Editing a nanobody against a DUF4783 domain

The starting design is a nanobody (VHH) that sits against the beta strands of its target, a DUF4783 domain-containing protein from a Saprospiraceae bacterium.

Target sequence: MRLPLIVVLSIFGLSAQTQGFSNFLDLMRKSDLNSMAEMMDQRMQYCFNDQIEIADKSVVIKALKAFLDRNVPKSIQPVHKGNSKGDDSSFTIATMESLNGRKYRIYLYGEAVHSKFLIKELRIDPL

Starting nanobody: DVQLVESGGGLVNPGGSLRLSCAASGRTFSDYTAGWFRQAPGKEREFVVAIDYNGATVDAVSLEGRFTISRDNAKNTVYLQINSLRPEDTAVYYCASVYRLAIYYGPDLGSYDYWGQGTLVTVSS

Predicted starting complex, target first:
């Protein structure tokens, strides 16, 4: 057999975190805010206008709705991924183009907690 | 000033592996964010991978995890491990560094203050 079990298990391990970010970005493309909220930690760090805030996820979702209403996604493409040393944490950076022609850099940070992957930080910056 | 010298480039077969080194000289190398960039013939310099002063890393999704950065602060050296080499990986590889850049900005070529001369990697076809 040309596909050893170890290789398959390694792919599945990496895909768990990658799948979490991919799922969240898919929901963002669809503006499915309720499903996005289910992937968020109860307390979130977020930044949409150079001010970093910590708030309940309901506040973040409201701000995100306002953003997506003004900036309907044309495309969202992940471009970079990263990991923090010593943690079960990771991040992804995506680029978004809005139908209004504006472009944004999206940062997502998440952690695996008790086998559940949660988004803990969301940042959106203009390009 | 920080001076960066890359080494380890050469001719390799497809599917092979290669480890590049970037030796730094200066005061406190553990306080620097380091990155690897590459420039293929006829193309612009592109981001490969970076590591910050806390050991956090970021890499390009398009490279499919084949490129791994590590650092040895005792030797003031940063490494790039390249696996599953492909002909399209043929490029000059550059080491870059900057004082305490947050890893979020690691892909930003313009954020780096110091650059090495580059080392050529050629993957035969």

Numbering runs sequentially along each chain, without an antibody scheme. Binder T57 and D59 in CDR2, with framework V61, form backbone hydrogen bonds to target N83, K81 and V79, like a neighboring strand. Binder V58 and I103 rest on target F91, binder F47 and P107 meet target H80, and Y104 in CDR3 spreads across several target side chains. All structures here are predicted, and the binding outcomes are computed from them, not measured.

1. Binder I103 rests on target F91, and binder P107 on target H80. What happens with I103L and P107V?

Prediction: The pair is predicted to strengthen binding, and this mutant becomes the parent sequence. Both contacts survive, V107 also reaches target I93, and binder V58 adds target K81 and G82, although binder Y104 loses its backbone hydrogen bond to target R105. Broader nonpolar packing may explain the gain, but neither edit can be credited alone.

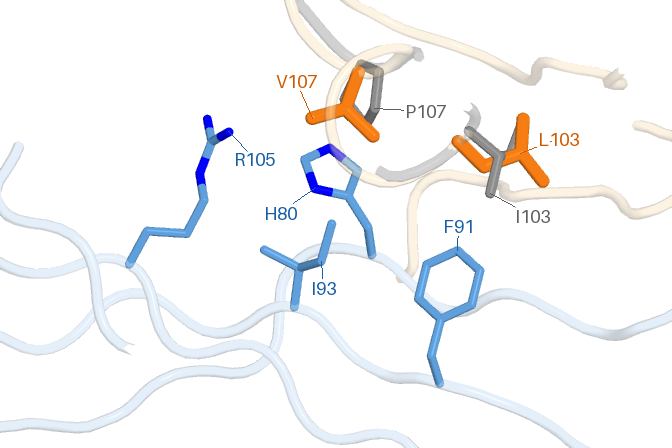
P107V and I103L beside target H80, F91, I93 and R105, with old side chains gray, new ones orange and target residues blue. The close-ups each come from a single predicted structure, whose polar contacts are dashed; a bond that most other predictions lack is treated as absent in the text.

2. Binder D59 forms a salt bridge with target K81, L103 lies on target F91, and Y105 grazes target R123. How do D59Y, L103D and Y105M fare?

Prediction: This mutant is a poorer predicted binder. Y59 keeps only the backbone bond, neither D103 nor M105 holds a lasting contact, and binder Y104 stops packing against target R105. A charged aspartate probably suits the phenylalanine surface less well than leucine does.

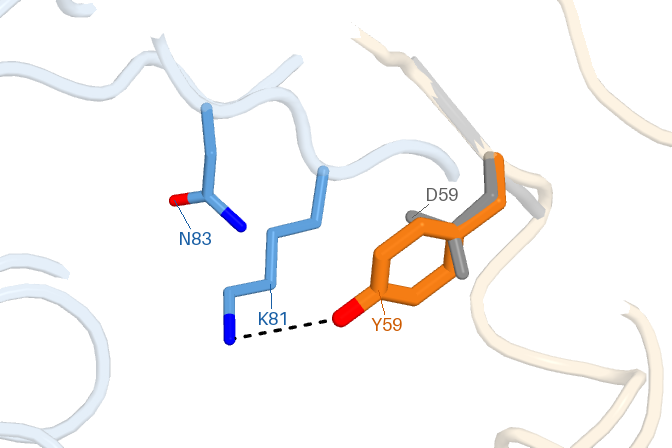
D59Y with target K81 and N83.

3. Binder G55 and Y105 only brush target K85 and R123, while V58 nestles against target K81, G82 and F91. What follows from G55Y, V58Y and Y105D?

Prediction: Predicted affinity decreases sharply. The nanobody cannot be placed reliably, so no new contacts can be read. Tyrosine may be too large for position 58, though either other edit could be responsible.

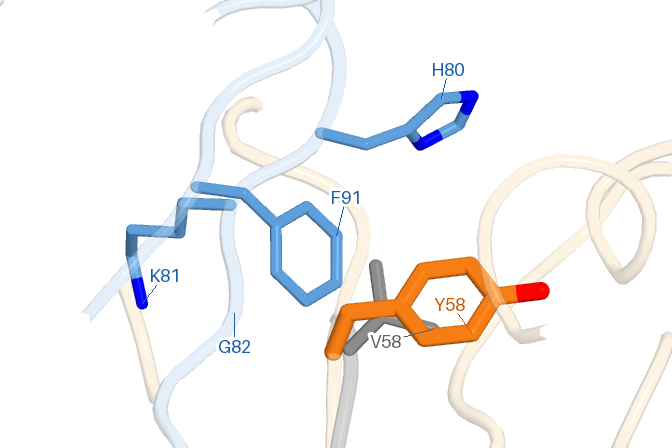
V58Y with target H80, K81, G82 and F91.

4. Binder A56 skims target N83, S84 and K85, and binder D108 forms a salt bridge with target R105. Do A56L and D108Q help or hurt?

Prediction: They are computed to be unfavorable. L56 settles against target S84, and Q108 still touches target R105 but cannot pair with its charge. The lost salt bridge plausibly outweighs the added packing.

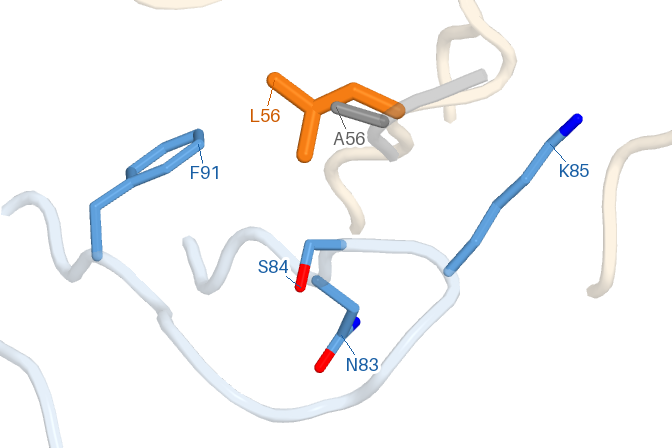
A56L with target N83, S84, K85 and F91.

5. Binder Y104 covers target I93, R105, Y107 and R123 and hydrogen-bonds to target D125. Binder V58 meets target K81, G82 and F91, and V107 meets target H80 and I93. What of V58I, Y104L and V107I?

Prediction: The set is predicted to impair binding. I58 adds target H80 and I107 adds target R105, but L104 loses target R105 and D125. Leucine may lack a useful polar group, or the larger isoleucines may crowd the fit.

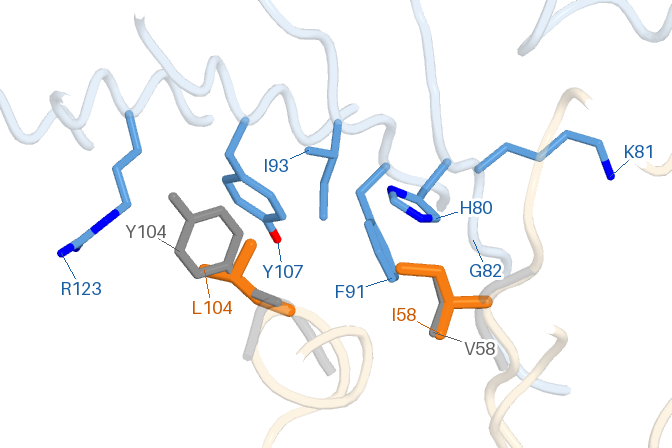
Y104L and V58I with target H80, F91, I93, Y107 and R123.

6. Suppose V58I, at the valine touching target F91, comes instead with Y104P, at the tyrosine spanning target I93 through R123. Which way does it go?

Prediction: The result is a much poorer predicted binder. I58 makes the same contacts as in the previous mutant, while P104 touches only target Y107. Proline's short reach and constrained backbone probably suit this part of CDR3 badly.

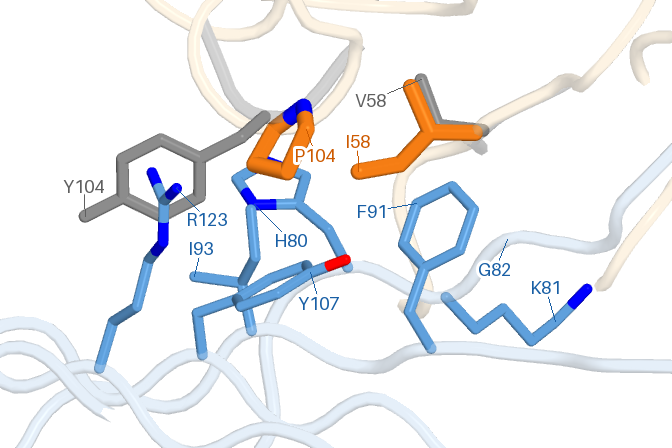
V58I and Y104P with target H80, F91, I93, Y107 and R123.

7. Binder T57 bonds through its backbone to target N83, and D108 pairs with target R105. What do T57D and D108A do?

Prediction: They are predicted to weaken binding greatly. D57 retains the backbone bond, but A108 has no stable partner and binder V107 leaves target I93. A new hydrogen bond from binder Y104 to target R105 apparently cannot make up for the missing charge pair.

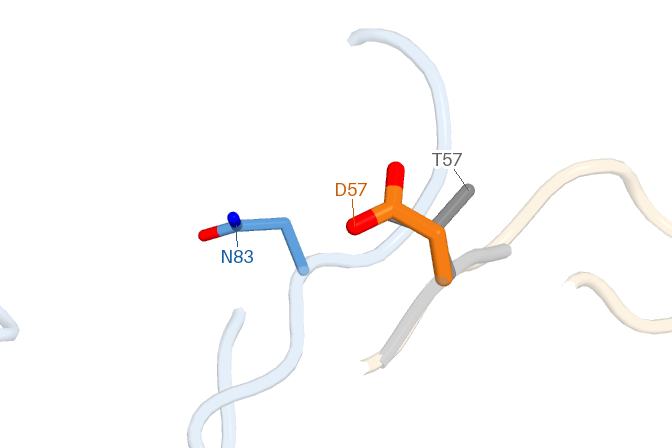
T57D with target N83.

8. What if those same binder residues, facing target N83 and R105, receive rings through T57H and D108Y?

Prediction: Predicted affinity decreases. H57 keeps its backbone bond and leans on target N83, while Y108 both contacts and hydrogen-bonds to target R105. Binder V107 again loses target I93. Neutral contact with the arginine seems an incomplete substitute for a salt bridge.

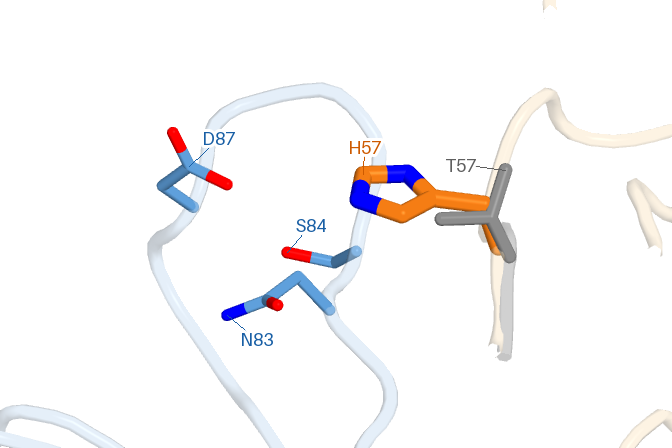
T57H with target N83, S84 and D87.

9. Binder A56 lightly touches target N83 to K85, Y104 engages target I93, R105, Y107, R123 and D125, and L109 has no regular partner. Where do A56G, Y104E and L109E lead?

Prediction: The combination is computed to be favorable and becomes the parent sequence. E104 lies against target F91 and Y107, G56 remains marginal, and E109 makes no persistent contact. These contacts do not explain the gain. Glycine might ease the CDR2 turn, or added negative charge might complement this lysine- and arginine-rich face.

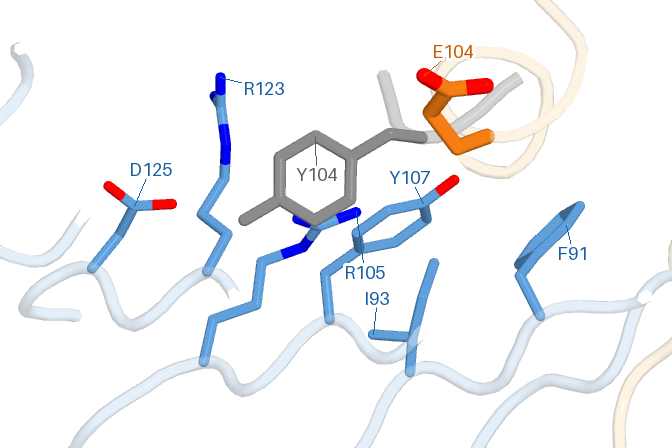
Y104E with target F91, I93, R105, Y107, R123 and D125.

10. Binder L103 sits on target F91, and binder V107 on target H80. How does the interface take L103M and V107Q?

Prediction: A large decrease in predicted affinity follows. Both new residues keep those partners, but binder E104 slips off target F91. That is little visible change for such a loss; perhaps flexible side chains support the loop less well than branched nonpolar ones.

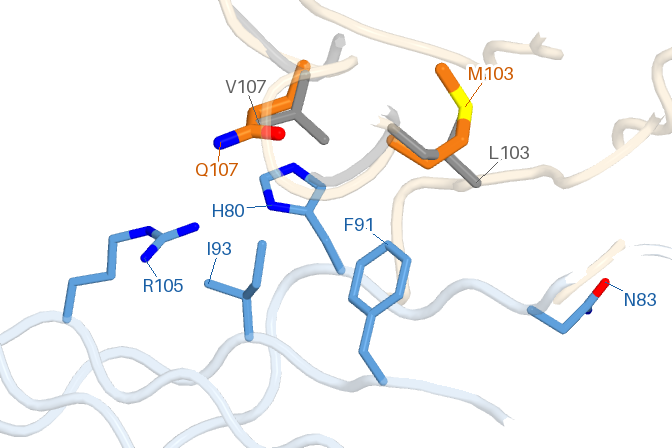
V107Q and L103M with target H80, N83, F91, I93 and R105.

11. Binder G55 hardly reaches target K85, while L103 covers target F91. What should we expect of G55R and L103T?

Prediction: These edits are predicted to weaken binding. R55 finds no steady partner, T103 stays on target F91, and binder V61 gains target P78. Threonine offers less nonpolar surface, and arginine may be unwelcome near a lysine.

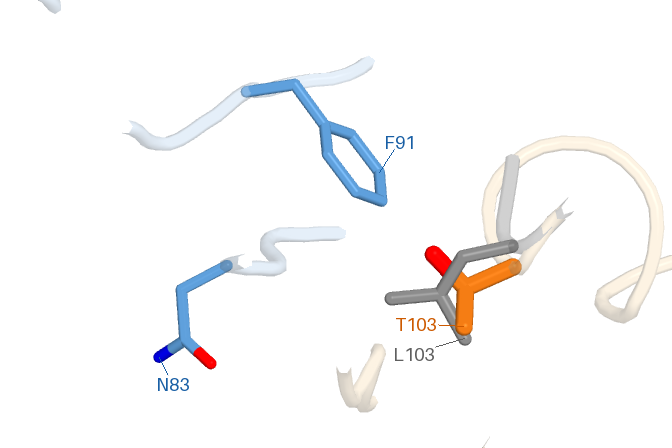
L103T with target N83 and F91.

12. Binder N54 grazes target K85, and E104 lies against target F91 and Y107. What comes of N54K and E104H?

Prediction: Predicted affinity is essentially unchanged, and the parent sequence stays. K54 remains peripheral, and H104 touches the same two rings. Unless the edits offset each other, position 104 does not seem to need a negative charge.

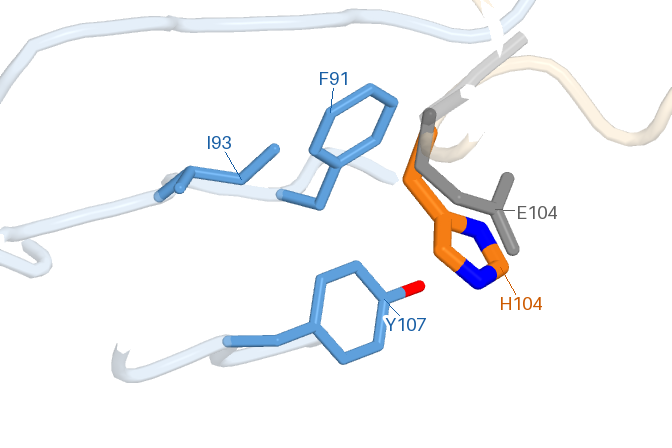
E104H with target F91, I93 and Y107.

13. Binder D59 holds target K81 by a backbone bond, packing and a salt bridge, while E104 meets target F91 and Y107. What happens when D59I and E104Q remove both charges?

Prediction: This mutant is a better predicted binder and becomes the parent sequence. I59 keeps the backbone bond, and Q104 keeps both rings. Binder V61 loses target K81, but framework E64 now lies against that lysine and forms a salt bridge with it. This handover may make the aspartate dispensable, though the two edits' contributions cannot be separated.

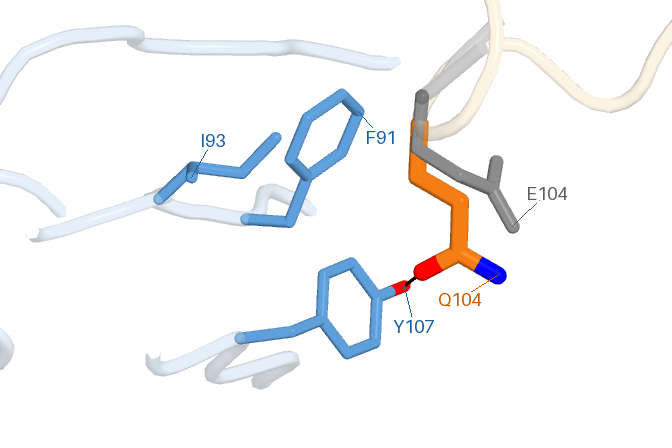
E104Q with target F91, I93 and Y107.

14. Binder G56 skirts target N83 to K85, and I59 holds target K81 by backbone alone. How do the larger side chains of G56L and I59F fare?

Prediction: They are computed to be strongly unfavorable. L56 presses on target N83, S84 and K85, and F59 on target K81, while binder E64 loses its packing there. The ring may compete with that glutamate, and leucine may strain the turn.

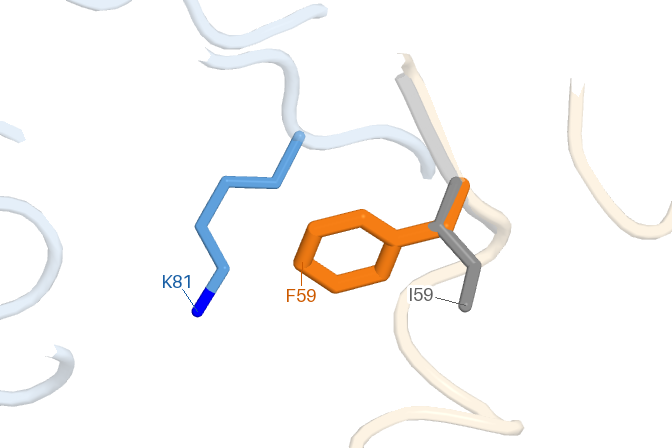
I59F with target K81.

15. Binder G55 brushes target K85, L103 rests on target F91, and D108 pairs with target R105. What do G55V, L103I and D108N bring?

Prediction: Together they are predicted to impair binding severely. V55 just reaches target N83 and I103 keeps target F91, but N108 lets go of target R105. Asparagine resembles aspartate in size, which points to the lost charge, although replacing the glycine may also cost something.

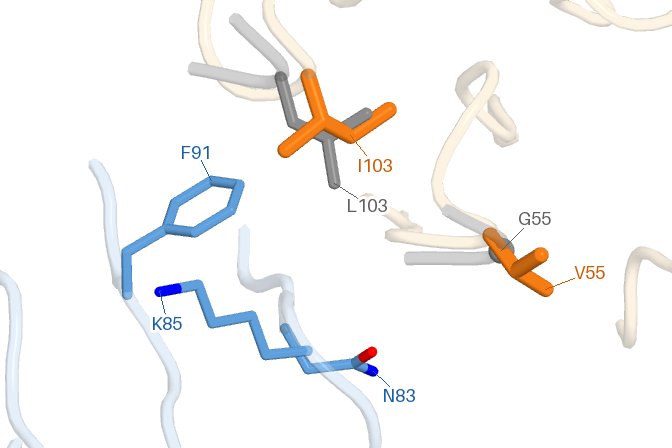
L103I and G55V with target N83, K85 and F91.

16. Binder I59 bonds to the backbone of target K81, and D108 bridges to target R105. What is the effect of I59A and D108P?

Prediction: Predicted affinity decreases steeply. A59 preserves the backbone bond, but P108 makes no lasting contact and binder E64 leaves target K81. Binder Q104 trades target F91 for a backbone hydrogen bond to target R105. Losing both salt bridges is a likely cause.

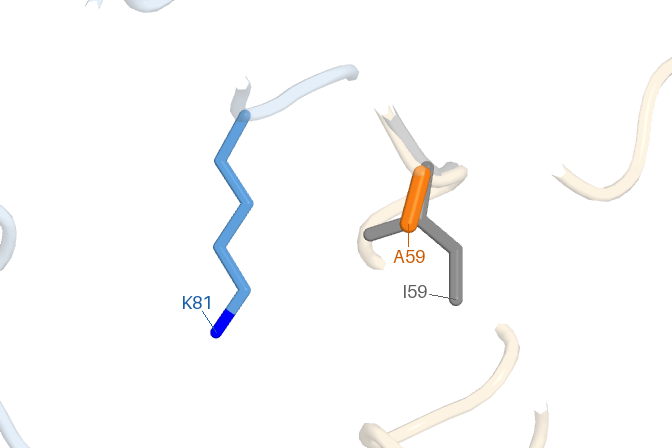
I59A with target K81.

The best design overall is mutant 13, a far better predicted binder than the start, with a confidently modelled interface. It carries A56G, D59I, I103L, Y104Q, P107V and L109E.

Final nanobody: DVQLVESGGGLVNPGGSLRLSCAASGRTFSDYTAGWFRQAPGKEREFVVAIDYNGGTVIAVSLEGRFTISRDNAKNTVYLQINSLRPEDTAVYYCASVYRLALQYGVDEGSYDYWGQGTLVTVSS

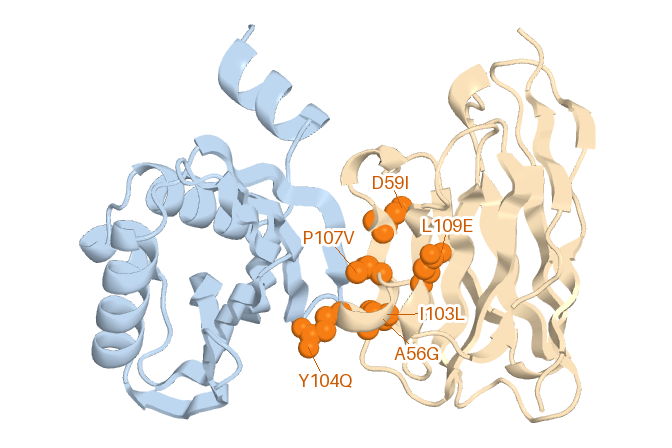
The final complex, with the target pale blue, the binder pale orange and side chains that differ from the start as orange spheres.

What, then, does this target want? Because edits always came in groups, each preference is an inference. The predictions favor backbone pairing from binder positions 57, 59 and 61 to target N83, K81 and V79. They also favor nonpolar cover for target H80, F91 and I93, supplied by binder F47, V58, L103 and V107. At binder position 104, glutamine, glutamate or histidine can lie against target F91 and Y107.

The predictions also favor acidic partners for two basic target residues: binder D108 for R105, and binder E64, with isoleucine at 59, for K81. Every mutant replacing D108 is a poorer predicted binder, most markedly when that position loses the arginine altogether. They likewise argue against replacing binder G55, and against leucine at 56, aromatic rings at 58 or 59, polar residues at 103 or 107, and leucine or proline at 104.